The binder covers a mostly helical patch on an HD family hydrolase from Enterobacterales. Aliphatic and aromatic side chains lie there among charged ones, with a short strand and loops to one side. Every structure and outcome here is a computed prediction, and none is a laboratory measurement.

The target: MHSATTIVTFSGKKIDFLNLSINDIDIIDIAKGLSNECRFGGQCESFYSVAQHSVLVSYLTPVHFALEGLLHDATEAYIKDFPSPLKKCMPQYINLEKEIESLIRVKFNISSCKASEVKHADRIMLATEARDLGMEKVLDYPSLRDISPSVIIKVVPMLPKAAFSAFLERFAELIER

The starting design, a 70-residue minibinder: MTFEELLDAMETADDEEFERLLRQLVDQVDDPESIRRLERLYEFYKDAGPEEQRPILRFMRYFIREYMRR

The two are predicted to dock like this:
Amino acid sequence: MHSATTIVTFSGKKIDFLNLSINDIDIIDIAKGLSNECRFGGQCESFYSVAQHSVLVSYLTPVHFALEGLLHDATEAYIKDFPSPLKKCMPQYINLEKEIESLIRVKFNISSCKASEVKHADRIMLATEARDLGMEKVLDYPSLRDISPSVIIKVVPMLPKAAFSAFLERFAELIER
Amino acid sequence: MTFEELLDAMETADDEEFERLLRQLVDQVDDPESIRRLERLYEFYKDAGPEEQRPILRFMRYFIREYMRR
Repeated sequence: MHSATTIVTFSGKKIDFLNLSINDIDIIDIAKGLSNECRFGGQCESFYSVAQHSVLVSYLTPVHFALEGLLHDATEAYIKDFPSPLKKCMPQYINLEKEIESLIRVKFNISSCKASEVKHADRIMLATEARDLGMEKVLDYPSLRDISPSVIIKVVPMLPKAAFSAFLERFAELIER
Repeated sequence: MTFEELLDAMETADDEEFERLLRQLVDQVDDPESIRRLERLYEFYKDAGPEEQRPILRFMRYFIREYMRR
């Protein structure tokens, strides 16, 4: 039965947001959704995907936490992201986001406790992206106090097909360790 | 060739042989969901340029090992 709360994903799954299960989560769908989602809400100089961001965060994350780094924004493949002030007006959205995140963590055997190493890597990547993608005022954010952009990584945006492939390759590399 | 022998051959196959063996694998799998997911990946692979093909082929080798084993 089709319902108003259901989506169809790239892999062909029908997902009911009011009746989520771990079998609804698919790494192929995550890679597809994230590779077509813009960082910075699309406001930087060129298309730059959440999938590419996730791959780069995984490389800055210590190896023990690298899979968590790769998947830290995976909920956005299903429900996208909204500015923080808008989310505060939508507690049902916040609850849905948490539910999907929990299912992802269980499916991929990631601790329910968020690793500070991932948060740190994410901040470095945000600073690096701000430097490389014309979003330099982001460097003034209080959350980036004492955070310097990476001196090793230069962000060269890739198109969705390349980001999709890179994300899936990185996932395979990390899960096979 | 048995299913296990096919998977073993695919593990060590070069890219040309891997693609050839993929057709035999599809014929032996009776899980429609896994076949559909694999077909989506294969269509992407065939339509992609070289920069995308190598990484996606790496994932397809993992996918077959993880989801096609009994």

The binder's third helix faces the target's Phe10, Lys13, Asp26 and Ile28, and its fourth runs along target residues 161 to 176. Residues named between 33 and 68 are the binder's, and all others are the target's.

The first mutant has lysine in place of Arg40, which touches the target's Phe10 and hydrogen-bonds to its backbone, and tyrosine in place of Arg58, which contacts Glu169 and Glu173 and pairs with Glu176. Is predicted binding a gain, a loss or neutral? A gain, and both substitutions stay. Lys40 keeps the packing without the hydrogen bond. Tyr58 gives up the salt bridge but reaches Ala172, so its flat ring may suit this helix face.

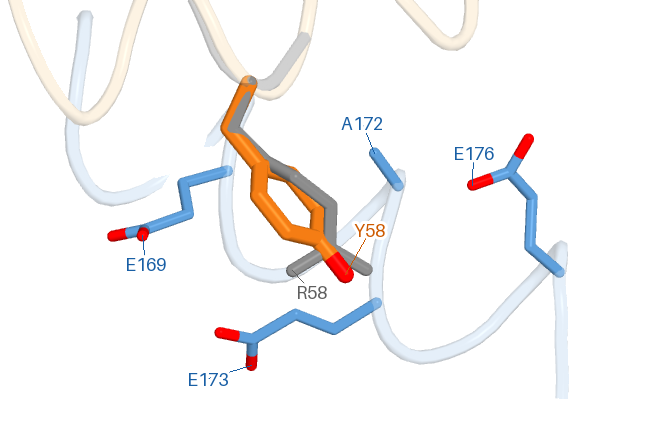
Tyrosine in place of Arg58 by Glu169, Ala172, Glu173 and Glu176, with the old side chain gray, the new one orange and target residues blue. These views use one predicted model apiece and draw its polar contacts as dashes; some don't hold up in repeat predictions, and the text doesn't count them.

What is the likely effect of alanine in place of Arg37, tryptophan in place of Leu41, arginine in place of Glu52 and methionine in place of Arg54? The old residues contact Asp26, Ile28, Lys161 with Ala162, and Glu169, respectively. Likely a large loss in binding. No reliable placement emerges, perhaps because the arginines' salt bridges go while tryptophan crowds Ile28.

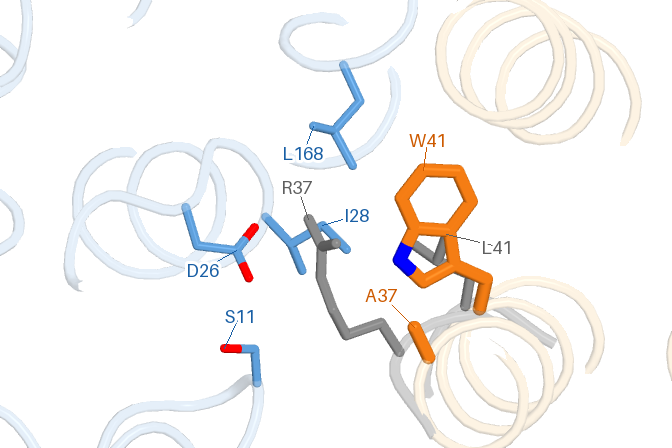
Tryptophan in place of Leu41 and alanine in place of Arg37, overlaid on the earlier pose near Asp26 and Ile28.

The binder's Glu33 pairs with Lys13, Lys40 touches Phe10, Asp47 makes a backbone hydrogen bond with Lys161, and Pro55 rests on Ser165 and Glu169. Do glutamine, serine, asparagine and valine in their respective places weaken or strengthen the predicted grip? They weaken it greatly, leaving the pose uncertain. Branched valine may fit poorly against the target helix, though any of the four could be responsible.

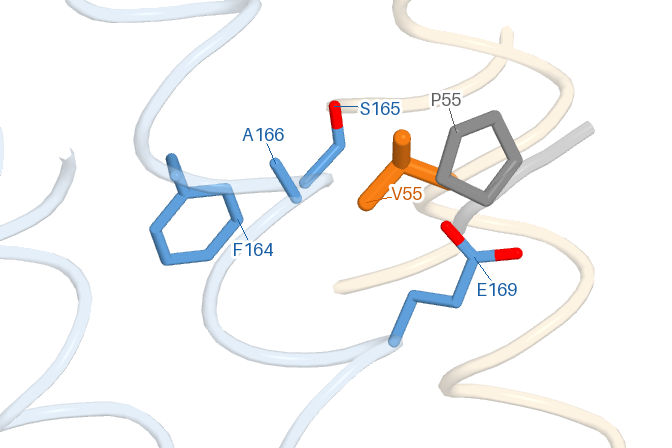
Valine in place of Pro55, overlaid on the earlier pose near Ser165 and Glu169.

Take aspartate in place of Glu33 and glycine in place of Pro55, whose contacts are as above, plus arginine in place of Glu51 and glutamine in place of Met68, neither in steady contact. True or false: predicted binding weakens? False, it strengthens, and all four are kept. Asp33 lets go of Lys13, Gln68 stays clear and Gly55 only grazes the target. Arg51 pairs with Glu169, Arg37 reaches Ile28 and Leu41 reaches Phe164. Matching charges and a closer fit could both contribute.

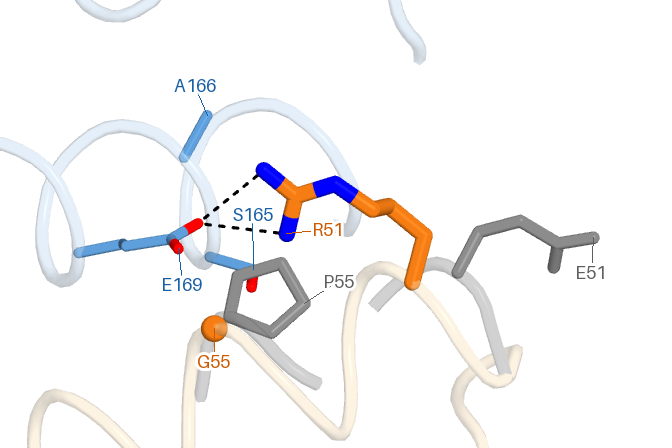
Glycine in place of Pro55 and arginine in place of Glu51 beside Ser165, Ala166 and Glu169.

The binder's Glu52 lies on Ala162 and Ser165, with a backbone hydrogen bond to the latter, and Arg65 pairs with Glu176. How does a mutant with phenylalanine in place of Glu52 and lysine in place of Arg65 fare? Far worse than the best design so far, in the prediction. Both new residues keep the old contacts, so these do not explain the drop.

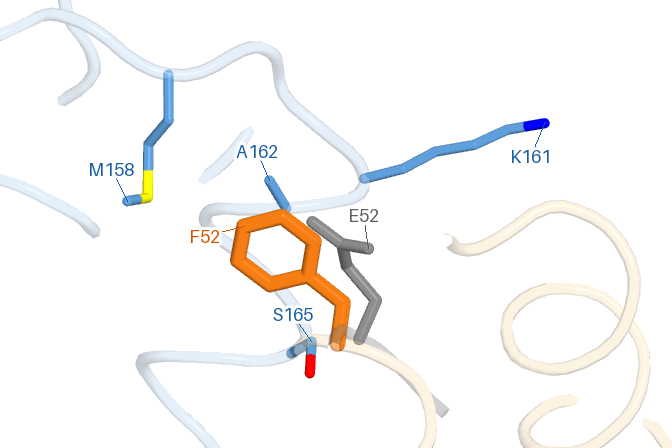
Phenylalanine in place of Glu52 near Lys161, Ala162 and Ser165.

Consider methionine in place of Phe44 (on Lys161, Phe164 and Ser165), serine in place of Gly55 (grazing Ser165 and Glu169), histidine in place of Tyr58 (on Glu169, Ala172 and Glu173) and alanine in place of Phe63 (on Ile28). Is this a better binder? No, it is predicted to be poorer. Met44 reaches Phe10, Ser55 packs against the helix, and His58 hydrogen-bonds to Glu169 and Glu176. These may not repay the lost nonpolar contacts with Ile28 and Ala172.

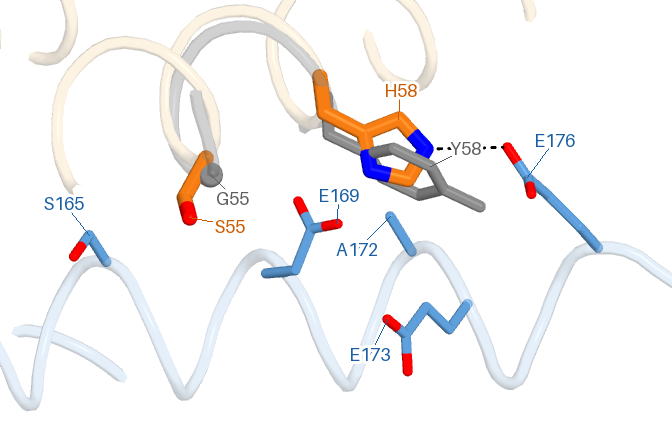
Histidine in place of Tyr58 and serine in place of Gly55 along Ser165, Glu169, Ala172 and Glu176.

The binder's Phe59 nestles among Ile27, Ile28, Leu168 and Phe171, while Gly55 skims the target helix. Is alanine in place of Gly55 with methionine in place of Phe59 a gain, a loss or neutral? A large predicted loss, with no dependable pose. Flexible methionine probably fills this hydrophobic site less well than a rigid ring, and the added methyl may also cost something.

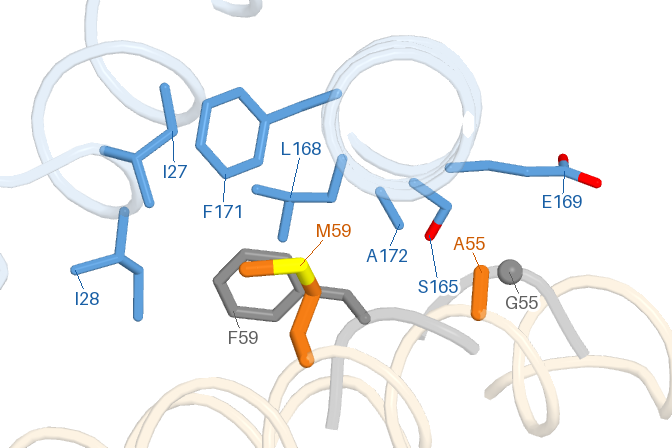
Methionine in place of Phe59 and alanine in place of Gly55 near Ile27, Ile28, Ser165, Leu168 and Phe171.

What is the likely effect of arginine in place of Lys40, on Phe10, and tyrosine in place of Ile56, on Phe164 and Ser165? Likely a large loss in binding. Arg40 regains its hydrogen bond and Tyr56 keeps the same neighbors, but Leu41 leaves Ile28 and Phe164, and Phe63 leaves Ile28. The bulky tyrosine may prop the surfaces apart.

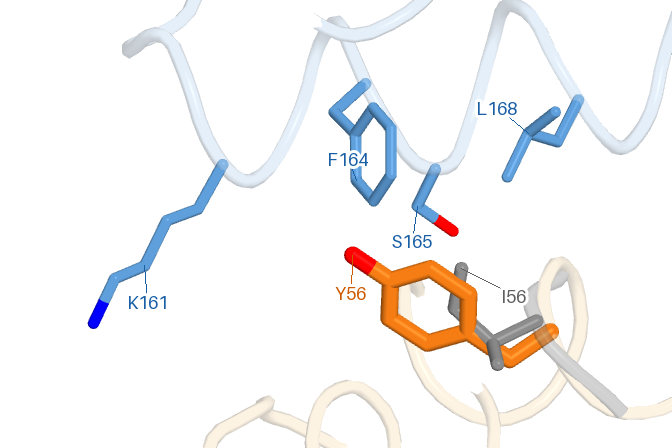
Tyrosine in place of Ile56 near Phe164, Ser165 and Leu168.

Does glutamine in place of Arg36, which just brushes Ser11 and Gly12, with leucine in place of Phe59, in the hydrophobic site, tighten or loosen the modelled grip? It loosens it sharply, and the binder finds no convincing position. Since Arg36 contributes little contact, the likelier cause is that leucine underfills the site.

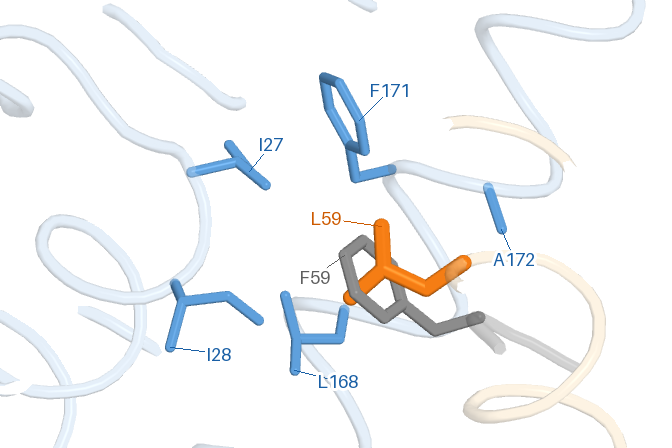
Leucine in place of Phe59 among Ile27, Ile28, Leu168 and Phe171.

True or false: leucine in place of Glu52, on Ala162 and Ser165, with tryptophan in place of Phe59, on Leu168 and its neighbors, weakens binding? True, predicted binding is far weaker and the pose is unresolved. Tryptophan may be too large for the site, although losing the glutamate could matter as much.

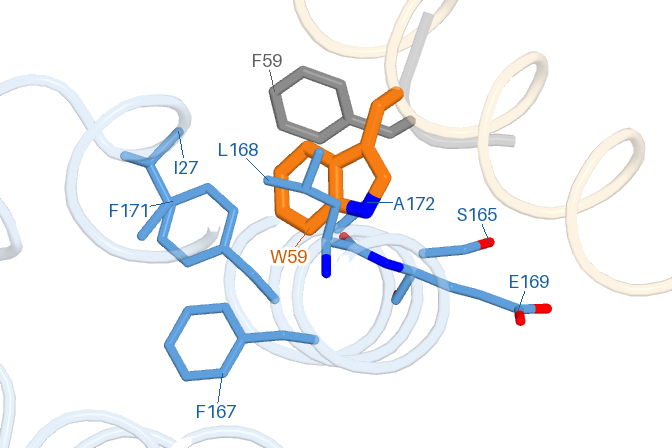
Tryptophan in place of Phe59, overlaid on the earlier pose near Ile27, Leu168 and Phe171.

The binder's Arg36 and Gly55 touch the target lightly, while Arg37 and Arg65 pair with Asp26 and Glu176. How does a mutant fare with alanine in place of Arg36, asparagine in place of Arg37, tyrosine in place of Gly55 and leucine in place of Arg65? Far worse, as computed, with no trustworthy placement. Neutral side chains cannot form those salt bridges, and tyrosine probably lacks room.

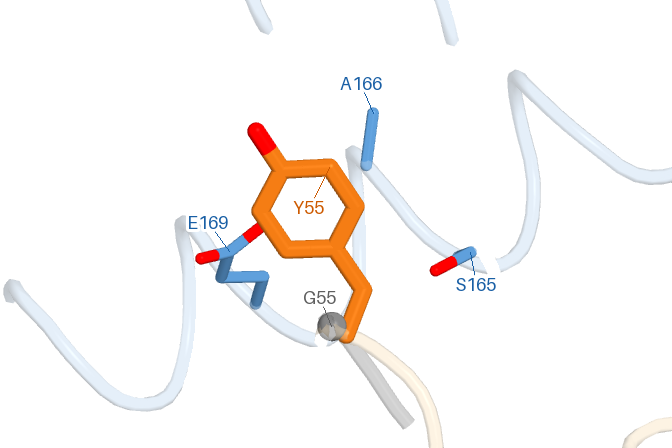
Tyrosine in place of Gly55, overlaid on the earlier pose near Ser165, Ala166 and Glu169.

Does tyrosine in place of Phe63, on Ile28, with methionine in place of Arg65, paired with Glu176, make a better binder? No, a much poorer one is predicted. Neither new residue holds a steady contact. Plausibly the hydroxyl suits Ile28 badly, and methionine has no charge to offer Glu176.

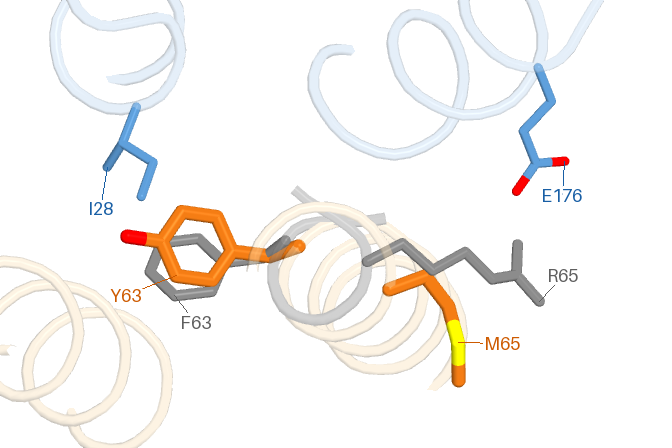
Methionine in place of Arg65 and tyrosine in place of Phe63, with Glu176 and Ile28.

The binder's Phe44 lies on Lys161, Phe164 and Ser165, and Arg54 by now has no steady partner. Is valine in place of Phe44 with lysine in place of Arg54 a gain, a loss or neutral? A predicted gain, and both carry forward. Val44 still touches Lys161 and Phe164, and Lys54 stays free. Ile56 trades its Phe164 contact for a backbone hydrogen bond with Ser165, suggesting that the smaller valine lets the helices settle differently.

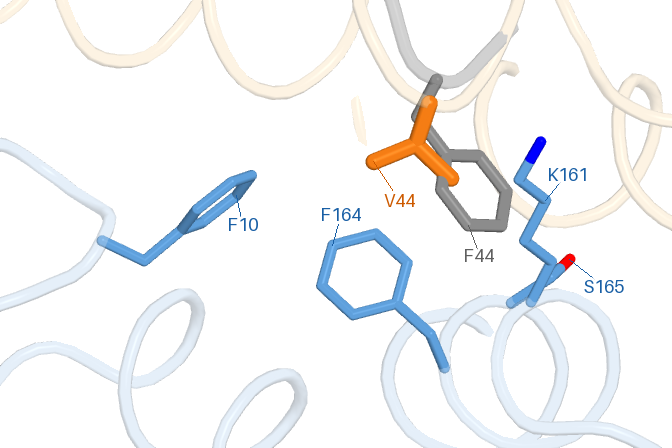
Valine in place of Phe44 near Phe10, Lys161, Phe164 and Ser165.

What is the likely effect of phenylalanine in place of Val44, on Lys161 and Phe164, with arginine in place of Tyr45, which has no steady contact? Likely a loss in binding. The ring touches the same residues and Arg45 finds no partner. Backbone hydrogen bonds at Asp47 and Ile56 disappear, as does Phe63's contact with Ile28. This supports, without isolating, a preference for valine.

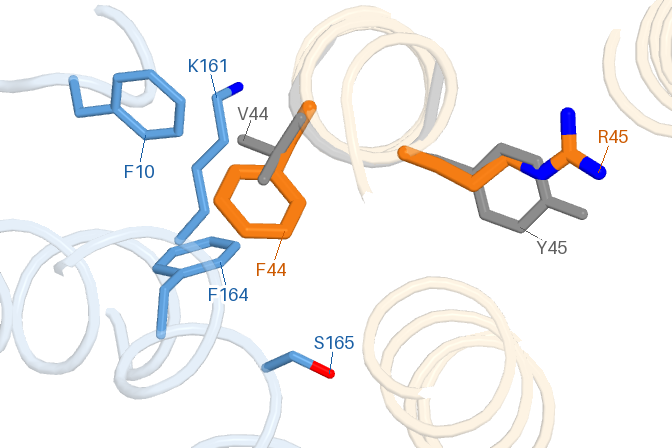
Phenylalanine in place of Val44 and arginine in place of Tyr45 near Phe10, Lys161 and Phe164.

Does alanine in place of Glu43, which grazes Phe10, with leucine in place of Glu52, on Ala162 and Ser165, weaken or strengthen the expected grip? It weakens it greatly, and no clear pose remains. Glu52 is the likelier cause, perhaps because its charge suits the nearby Lys161.

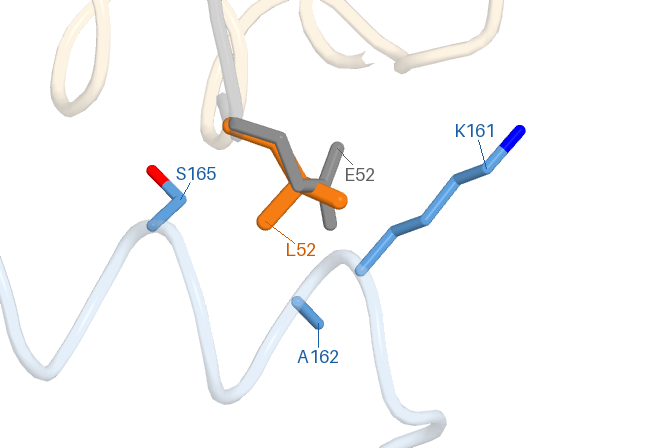
Leucine in place of Glu52 near Lys161, Ala162 and Ser165.

True or false: lysine in place of Tyr58, on Glu169, Ala172 and Glu173, with alanine in place of Phe59, in the hydrophobic site, weakens binding? True, and the predicted drop is large. Lys58 forms salt bridges with both glutamates, but Ala59 reaches only Leu168. Exposed charge pairs apparently cannot make up for an emptied hydrophobic site.

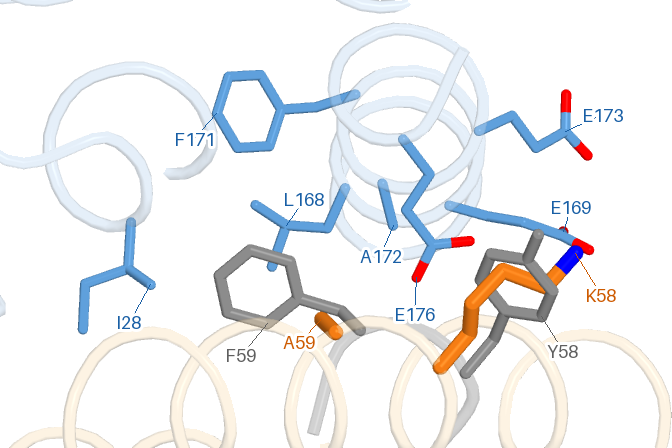
Lysine in place of Tyr58 and alanine in place of Phe59 by Ile28, Leu168, Glu169, Phe171 and Glu173.

How does the binder fare with asparagine in place of Arg51, paired with Glu169, and tyrosine in place of Glu52, on Ala162 and Ser165? Far worse, by prediction. Asn51 loses the salt bridge, while Tyr52 keeps the backbone hydrogen bond but packs only against Ala162. Both lost charges may count.

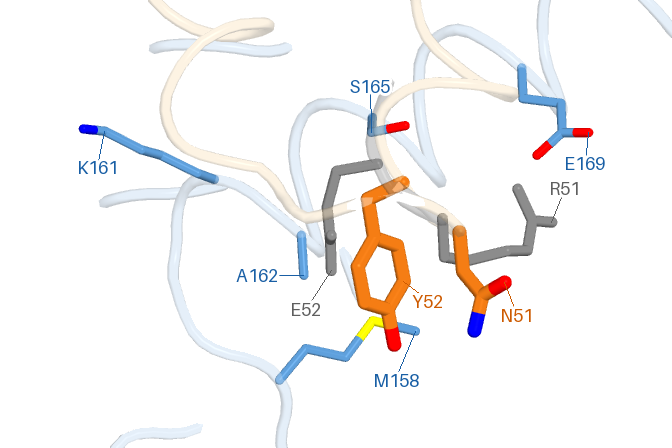
Tyrosine in place of Glu52 and asparagine in place of Arg51 near Ala162, Ser165 and Glu169.

Consider threonine in place of Arg37 (on Asp26 and Ile28, close to the like-charged Lys13), serine in place of Lys40 (on Phe10), alanine in place of Val44 (on Lys161 and Phe164) and glutamate in place of Asp47 (hydrogen-bonded to Lys161). Is this a better binder? No, it is predicted to be far poorer, with its position in doubt. Shortening three side chains probably strips too much contact from the third helix.

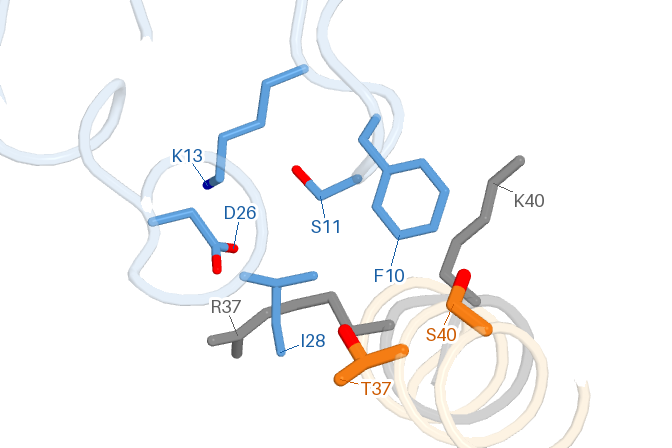
Threonine in place of Arg37 and serine in place of Lys40 near Phe10, Lys13, Asp26 and Ile28.

The best design overall is the mutant that introduced Val44 and Lys54, which also carries Asp33, Lys40, Arg51, Gly55, Tyr58 and Gln68. Its interface is confidently modelled, and it is predicted to bind far better than the starting design.

Its sequence: MTFEELLDAMETADDEEFERLLRQLVDQVDDPDSIRRLEKLYEVYKDAGPREQKGILYFMRYFIREYQRR

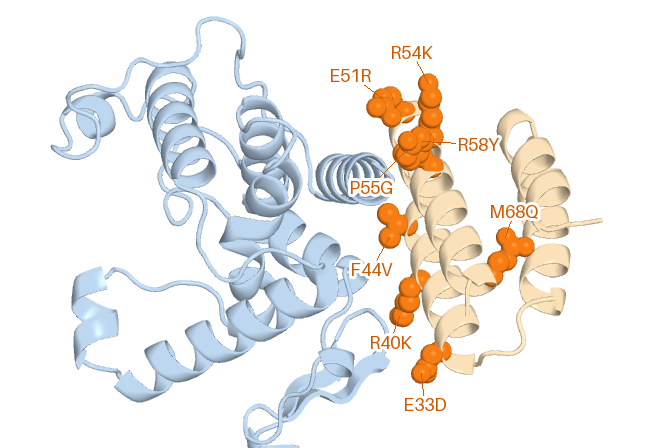
The final complex, with the target pale blue, the binder pale orange and side chains that differ from the start as orange spheres.

Since substitutions always came in groups, preferences at single positions are inferences. The predictions favor a hydrophobic center, with the binder's Phe59 among the target's Ile27, Ile28, Leu168 and Phe171. Leu41 and Phe63 add cover on Ile28, Tyr62 lies on Phe171 and Ile175, and Tyr58 on Ala172. Along the target helix they favor compact residues, namely Val44, Gly55 and Ile56, together with Asp47 by Lys161 and Glu52 by Ser165. Around the rim they favor Arg37, Arg51 and Arg65, facing Asp26, Glu169 and Glu176, and Lys40 against Phe10. They argue against replacing Phe59 or Glu52, adding bulk at positions 41, 55 or 56, and neutralizing those rim arginines.